# Shaping a nanobody against an ArnR1-like winged helix domain

The target was an ArnR1-like winged helix-turn-helix domain-containing protein from Geoglobus acetivorans, and the starting binder was a 122-residue nanobody. Every structure and binding outcome described here was computed, not measured.

Target sequence: MKKRSELEIMISILEIARDEVLKTRIVYGSNLNFKIATRYIDRLSEMELIMKYRKEGKTYYKTTEKGLKFIRKYKEMF

Starting nanobody: QVQLVESGGGLVQAGGSLRLSCAASGRIDSINAMGWFRQAPGKERDIVAAIITDNGSTYYADSVKGRFTISRDNAKNTVYLQMNSLKPEDTAVYYCNALYWDKARGGLLNSWGQGTQVTVSS

Co-folded model of the target and the binder:
């Protein structure tokens, strides 16, 4: 059995965060642990594909317009 | 910064086989996926088959499932499309595509080959 590619994991996270979500939703939805999920989220944020912001003491995540284009580019092949 | 060179196209009778090759050069370590598209006259360019480079997962369009096989060599800089049981409807220009991350431009980009003609006669 092949493990998921980094590309597949990044797409999974961006899909989950199409609507505003907490990190826990990303972790469980993408079948990752918190450490690995944090690494991917940080990388996606540096690439400007996901934004994070604080609201009422919690950190929320949402896929950016650039992140939506990233998903579309992937889906053109898969 | 990824260059693609296709080969293997040609004329073949219905029921025949062809094998297309696509050699990648340049920043090949940045390639995330490679695949084949085709464009028939008067139609849009459509996906045929794709493969993800780090885990080997494949995708096939419904119209080619069971007849076409995409694969990579061990060096992972060349992909192949084995086309069996060819039909006149498979006639098209076949394009290799590489999907790669370009840090300087901050996104996923595609590189395209120049295309190779496949003609299937009845």
């Amino acid at each position: 059995m092949k493990k998921r590619s980094e590309l597949e994991i990044m797409i999974s996270i961006l899909e989950i965060a199409r609507d505003e979500v907490l990190k826990t939703r990303i972790v469980y939805g993408s079948n990752l642990n918190f450490k690995i999920a944090t690494r991917y989220i940080d990388r996606l944020s540096e690439m400007e594909l996901i934004m994070k912001y604080r609201k009422e003491g919690k950190t929320y995540y949402k896929t950016t317009e650039k992140g939506l284009k990233f998903i579309r580019k992937y889906k053109e092949m898969f | 910064q990824v260059q693609l060179v296709e080969s293997g196209g040609g004329l073949v009778q219905a029921g025949g086989s062809l094998r297309l090759s696509c050699a990648a050069s340049g920043r090949i370590d940045s390639i995330n996926a490679m695949g084949w598209f085709r464009q028939a006259p008067g139609k849009e360019r459509d996906i045929v088959a794709a493969i993800i480079t780090d885990n080997g997962s494949t995708y096939y369009a419904d119209s080619v499932k069971g007849r076409f096989t995409i694969s990579r060599d061990n060096a992972k800089n060349t992909v192949y499309l084995q086309m069996n049981s060819l039909k006149p409807e498979d006639t098209a220009v076949y394009y290799c595509n590489a999907l790669y991350w370009d840090k300087a431009r901050g996104g996923l980009l595609n590189s395209w080959g120049q295309g190779t003609q496949v003609t299937v006669s009845s």

Residues are numbered sequentially along each chain, without an antibody numbering scheme.

The starting design sat across both ends of the target's sequence. Binder A33, F37, I47, A50, I52, Y59 and L99 surrounded the target's last residues, M77 and F78. In CDR2, D54 hydrogen-bonded to the backbone of target E6, and N55 to target E8 and the K3 backbone. In CDR3, W101 and L108 covered target F70, while N110 hydrogen-bonded to target K73.

Each design was built on the baseline, the best design so far, and its changes were kept only if it improved on that baseline.

## Design 1

The binder was modified through D54→N + N55→H + G56→D + N97→F, and its predicted affinity fell sharply. No reliable pose emerged. Replacing D54 and N55 may have disrupted their hydrogen bonds to the target's N-terminal stretch, though the other changes could also have contributed.

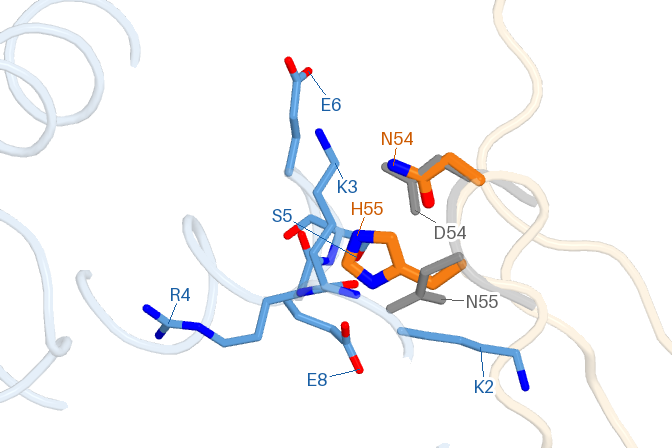
N55→H and D54→N, laid onto the baseline pose near target K3, E6 and E8, with old side chains gray, new ones orange and target residues blue. These views use one predicted model apiece and draw its polar contacts as dashes; the text counts only contacts that most of the models share.

## Design 2

Against the target, the A50→W + S57→R variant was predicted to perform far worse than the baseline. Its placement was uncertain. Tryptophan may have been too large for the space A50 filled beside target M77 and F78, and the arginine added positive charge near target K2.

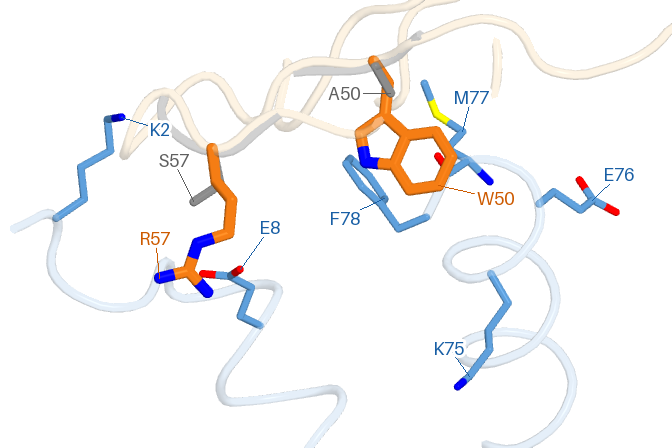
A50→W and S57→R, laid onto the baseline pose near target K2, M77 and F78.

## Design 3

When N32→F + N97→S was introduced, predicted binding improved greatly, making this the baseline. In CDR1, N32 had only grazed target L7, whereas F32 rested against both L7 and M10. Covering those hydrophobic side chains with a ring was the likelier source of the gain, since position 97 remained at the fringe of target M77.

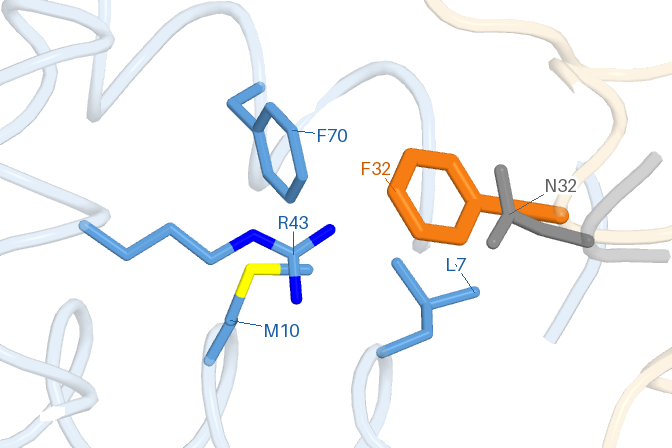
N32→F with target L7, M10, R43 and F70.

## Design 4

With F32→M + M34→F + D54→S + N55→D, the binder's predicted affinity dropped steeply. M32 kept target L7 and M10 and even reached F70, while position 34 stayed peripheral. The clearer damage was in CDR2, where S54 and D55 lost the hydrogen bonds to target K3, E6 and E8.

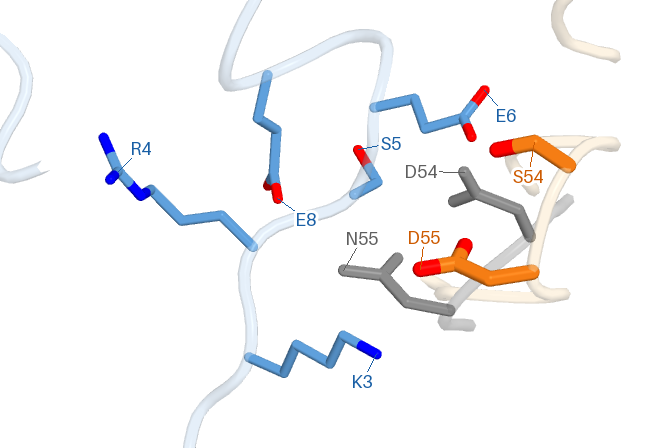
N55→D and D54→S with target K3, S5, E6 and E8.

## Design 5

The G35→D + L99→V variant fared far worse than the baseline in the prediction. V99 still met target M77, but binder F37 lost that contact, and A33 and I52 lost target F78 and E8, respectively. A shorter side chain and a new charge beside the methionine may have unsettled the surrounding fit.

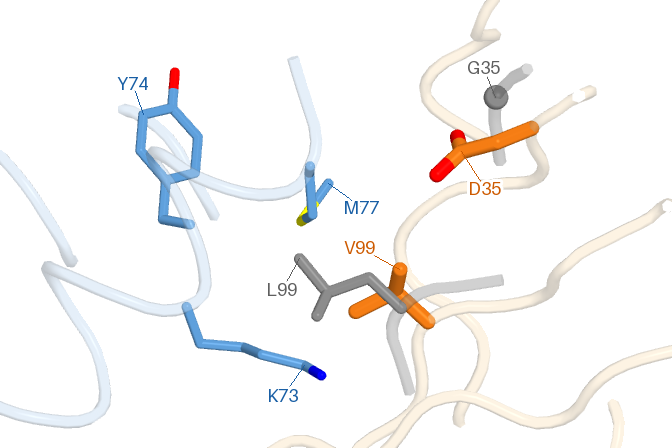
L99→V and G35→D with target K73, Y74 and M77.

## Design 6

When S30→L + I52→F + S97→N + G107→V was introduced, predicted binding improved, and this became the baseline. Like the isoleucine, F52 lay against target S5, E8 and F78, perhaps filling the space better. Binder I47 gained target F78, although A33 lost it and N55 lost its bond to target E8. L30 and V107 made no lasting contact, and position 97 returned to asparagine.

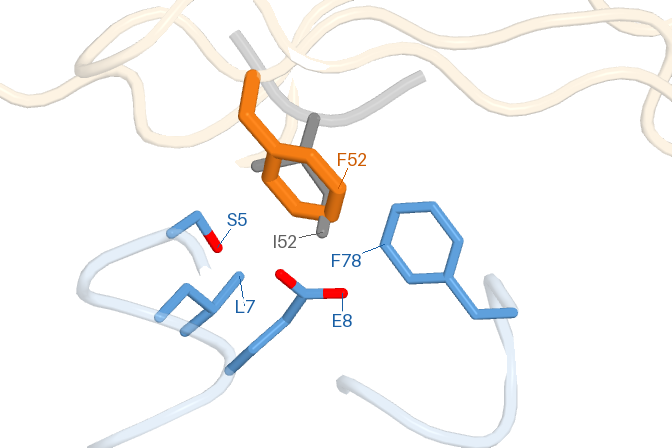
I52→F with target S5, L7, E8 and F78.

## Design 7

The binder was altered through F52→G + K103→T + R105→L + L109→D, and its computed affinity fell a long way. Glycine has no side chain to replace the ring, and position 52 lost its hold on target S5, E8 and F78. The CDR3 changes made little or no contact before or after.

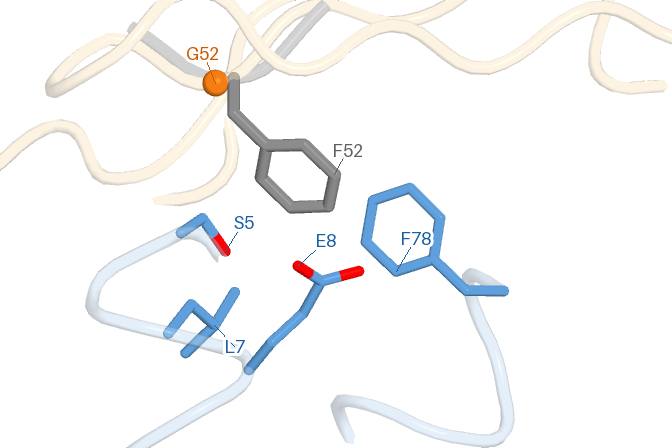
F52→G with target S5, L7, E8 and F78.

## Design 8

The M34→V + K103→T + R105→L variant was predicted to outperform the baseline and replaced it. V34 just brushed target M77, L105 brushed target K66, and T103 stayed clear, so the contacts explained little. Shedding positive charge may have helped near the target's lysines. The result also suggested that K103→T and R105→L had not caused the loss in design 7.

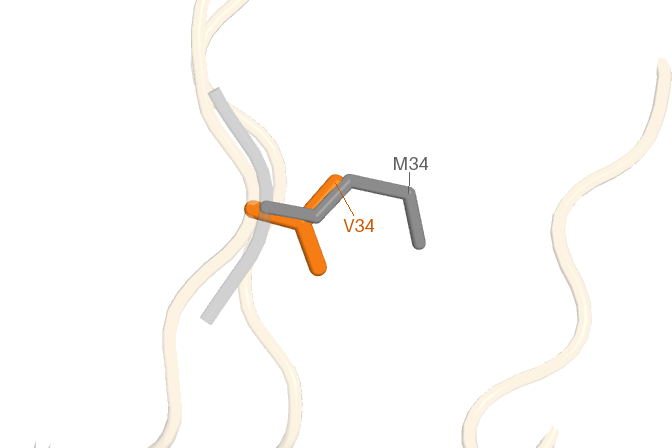
M34→V, with no target residue close enough to draw.

## Design 9

When A33→G + F52→Q + N97→S + G106→Y was introduced, predicted binding declined steeply. Q52 hydrogen-bonded to target S5 and E8, and Y106 reached target E48. However, position 52 lost target L7, and binder I47 lost target F78. The new polar contacts apparently could not replace the hydrophobic ones.

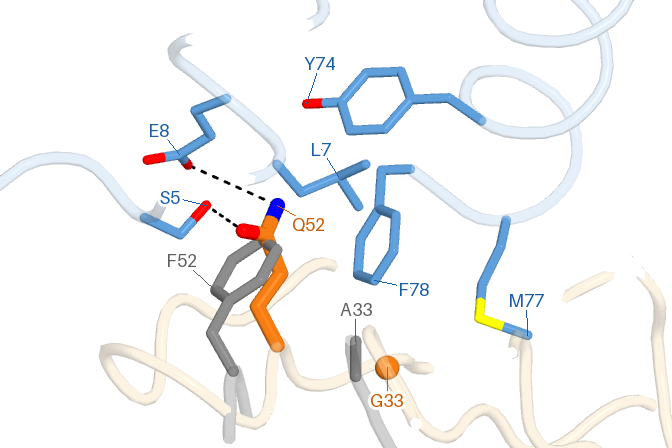
F52→Q and A33→G with target S5, L7, E8, M77 and F78.

## Design 10

The binder received A50→L + L99→Y + L108→E, and its modelled affinity plunged. No dependable pose was found. Larger side chains at 50 and 99 may have crowded target F78 and M77, while glutamate put a charge where L108 had covered target F70.

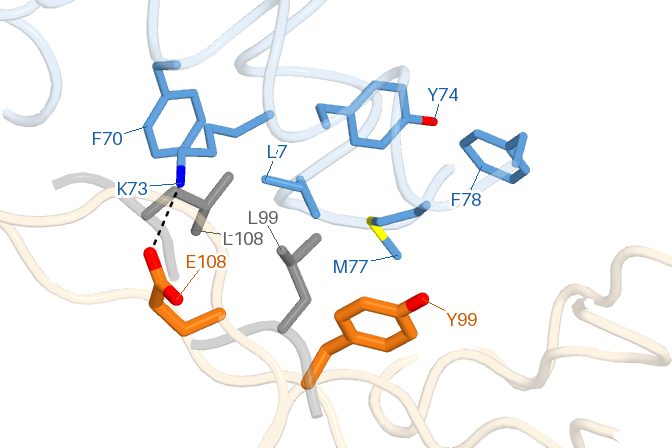
L99→Y and L108→E with target F70, K73, M77 and F78.

## Design 11

Against the target, F32→Y + N55→Y + L99→N + G106→Q was predicted to do far worse than the baseline. The complex could not be placed with confidence. The changes added polarity beside target L7, M10 and M77 and replaced N55, by then hydrogen-bonded to the backbone of target R4. Any of these could have been costly.

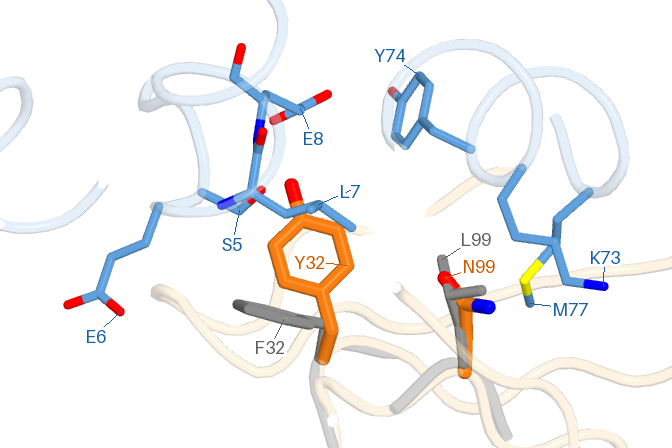
L99→N and F32→Y, laid onto the baseline pose near target L7, Y74 and M77.

## Design 12

When F52→L + L99→G was introduced, computed binding weakened greatly. L52 kept target E8 and F78 but lost S5 and L7, and G99 scarcely reached target M77. Binder F32 traded target M10 for Y74 and M77, and D54 lost its backbone hydrogen bond, suggesting that the smaller side chains let the interface shift.

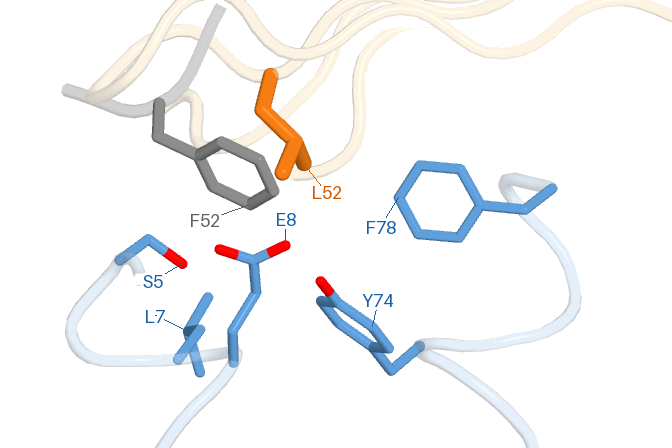
F52→L with target S5, L7, E8, Y74 and F78.

## Design 13

The binder was modified through F32→D + F52→I + L108→I, and its predicted affinity dropped sharply. No convincing pose remained. Isoleucine at 52 had been workable in the starting design, so the stronger suspect was aspartate at 32, a charge facing hydrophobic target L7 and M10.

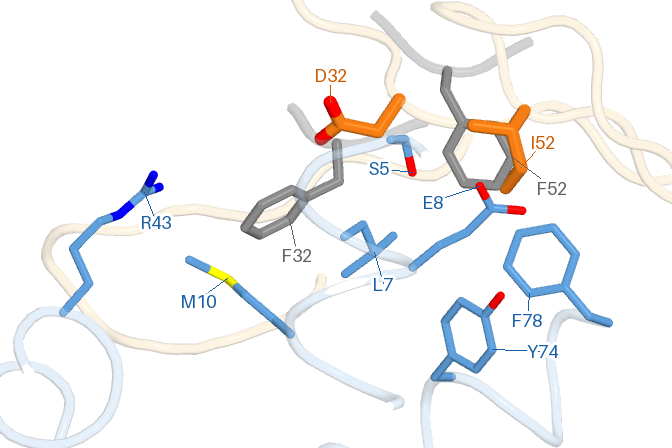
F52→I and F32→D with target L7, E8, M10 and F78.

## Design 14

The S57→M + L99→D variant was predicted to fall far short of the baseline. Its pose was unresolved. S57 had only skimmed target K3 and S5, whereas L99 had pressed against target M77, where burying a carboxylate would probably be expensive.

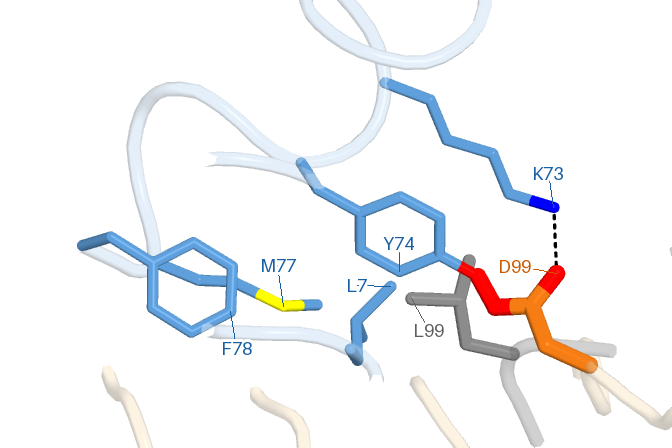
L99→D with target K73, Y74, M77 and F78.

## Design 15

When G35→R + S57→G + G106→D was introduced, modelled binding declined severely. There was no trustworthy pose, and the replaced residues had all made only marginal contact. One possibility was that arginine could not fit where G35 sat near target M77.

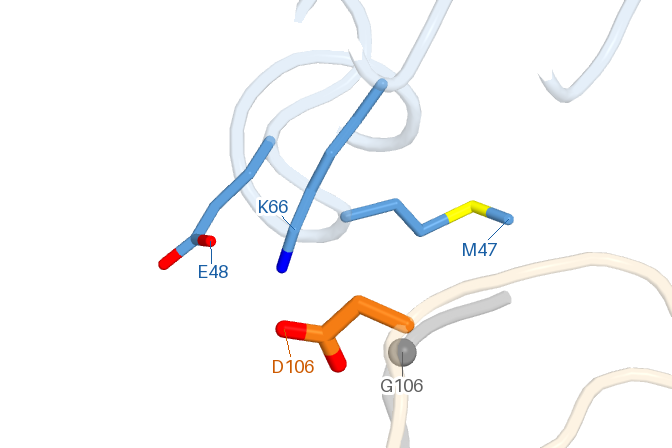
G106→D, laid onto the baseline pose near target M47, E48 and K66.

## Design 16

With F52→S + Y100→F, the binder's predicted affinity fell steeply. S52 retained only a faint touch on target S5, losing L7, E8 and F78. Position 100 made no lasting contact with either side chain, so this was the clearest sign that position 52 needed hydrophobic bulk.

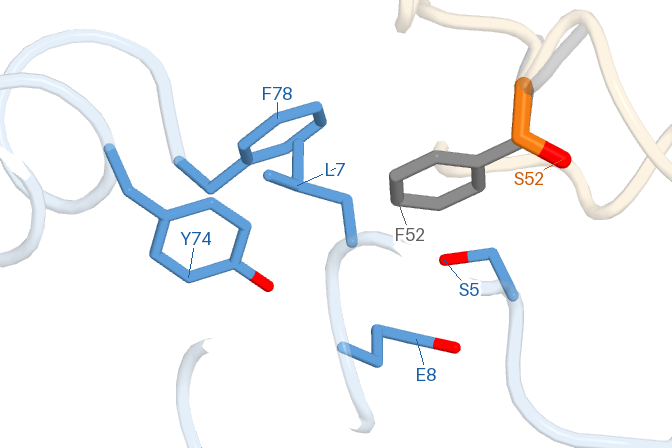
F52→S with target S5, L7, E8, Y74 and F78.

## Design 17

The G35→Y + F52→L + D54→T + G106→D variant performed far worse than the baseline in the prediction. It gave no reliable pose. Added bulk beside target M77, loss of the F52 ring and replacement of D54, which had bonded to the target's E6 backbone, were all plausible causes.

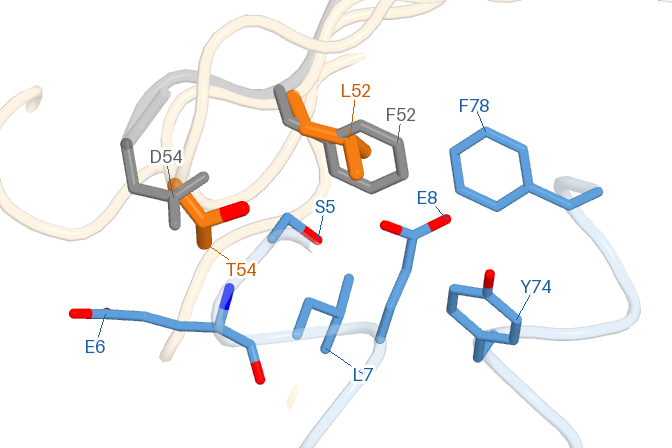
D54→T and F52→L, laid onto the baseline pose near target S5, E6, L7 and F78.

## Design 18

When F52→L + N55→D + S57→G was introduced, predicted binding dropped substantially. L52 lost target L7, and binder I47 lost target F78, although A33 gained M77 and F78 there. D55 bonded to the backbone of target S5 instead of R4, but sat close to target E8, whose negative charge probably repelled it.

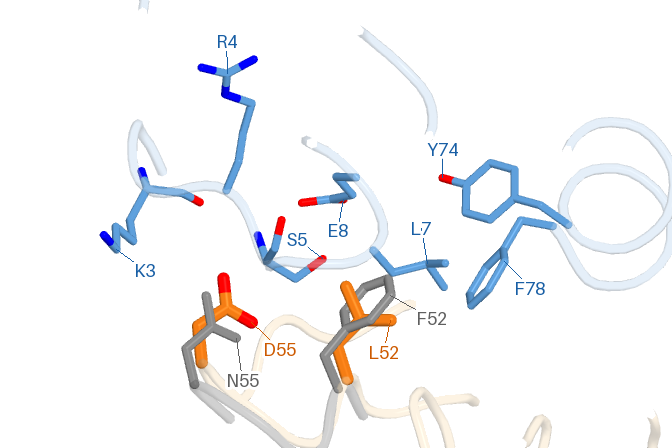
F52→L and N55→D with target R4, S5, L7, E8 and F78.

## Design 19

The binder was altered through A50→T + D54→T + L108→I, and its computed affinity fell sharply. T50 gained a hydrogen bond to the backbone of target M77 but gave up F78. T54 lost the bond to target E6, and I108 kept target F70 but lost K73. Binder F52 and N55 also lost contacts, suggesting that CDR2 had loosened.

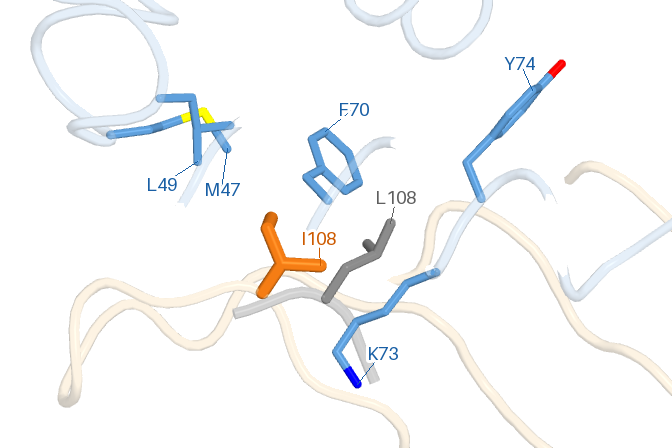
L108→I with target M47, L49, F70 and K73.

## The resulting nanobody

Design 8 was the best overall, with a confidently modelled interface and far better predicted binding than the start. It carried S30→L + N32→F + M34→V + I52→F + K103→T + R105→L + G107→V.

Final sequence: QVQLVESGGGLVQAGGSLRLSCAASGRIDLIFAVGWFRQAPGKERDIVAAIFTDNGSTYYADSVKGRFTISRDNAKNTVYLQMNSLKPEDTAVYYCNALYWDTALGVLLNSWGQGTQVTVSS

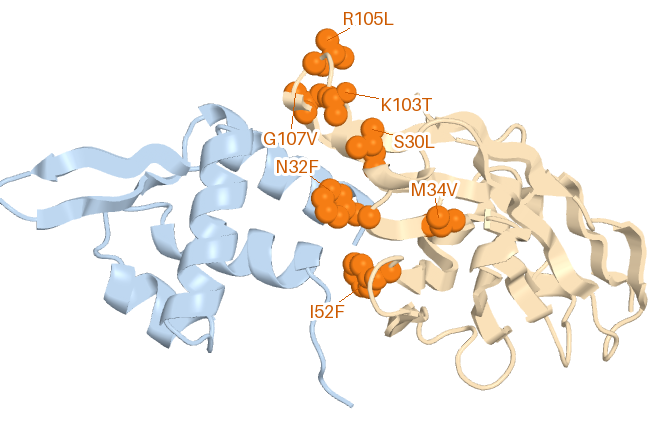
The final complex, with the target pale blue, the binder pale orange and side chains that differ from the start shown as orange spheres.

## What this target wants from a binder

The predictions favored hydrophobic coverage of the target's helices and C-terminal end, with phenylalanine at binder position 32 against target L7 and M10, and at 52 against target S5, L7, E8 and F78. Around target M77 and F78, they favored leucine at 99 and little bulk at 35 and 50, alongside the unchanged framework residues F37 and I47. Binder W101 covered target M47, L49 and F70, and L108 covered target F70 and K73.

The favored polar anchors were binder D54 and N55, which bonded to the target backbone at E6 and R4, and N110, which bonded to target K73. D54 sat near the like charge of E6, yet no design replacing it improved.

Because changes always came in groups, these preferences are inferences. The predictions argued against smaller or polar residues at 52 and 99, bulk at 35 and 50, charges against the hydrophobic patches, and aspartate at 55 near target E8. New hydrogen bonds did not rescue designs that gave up hydrophobic contact.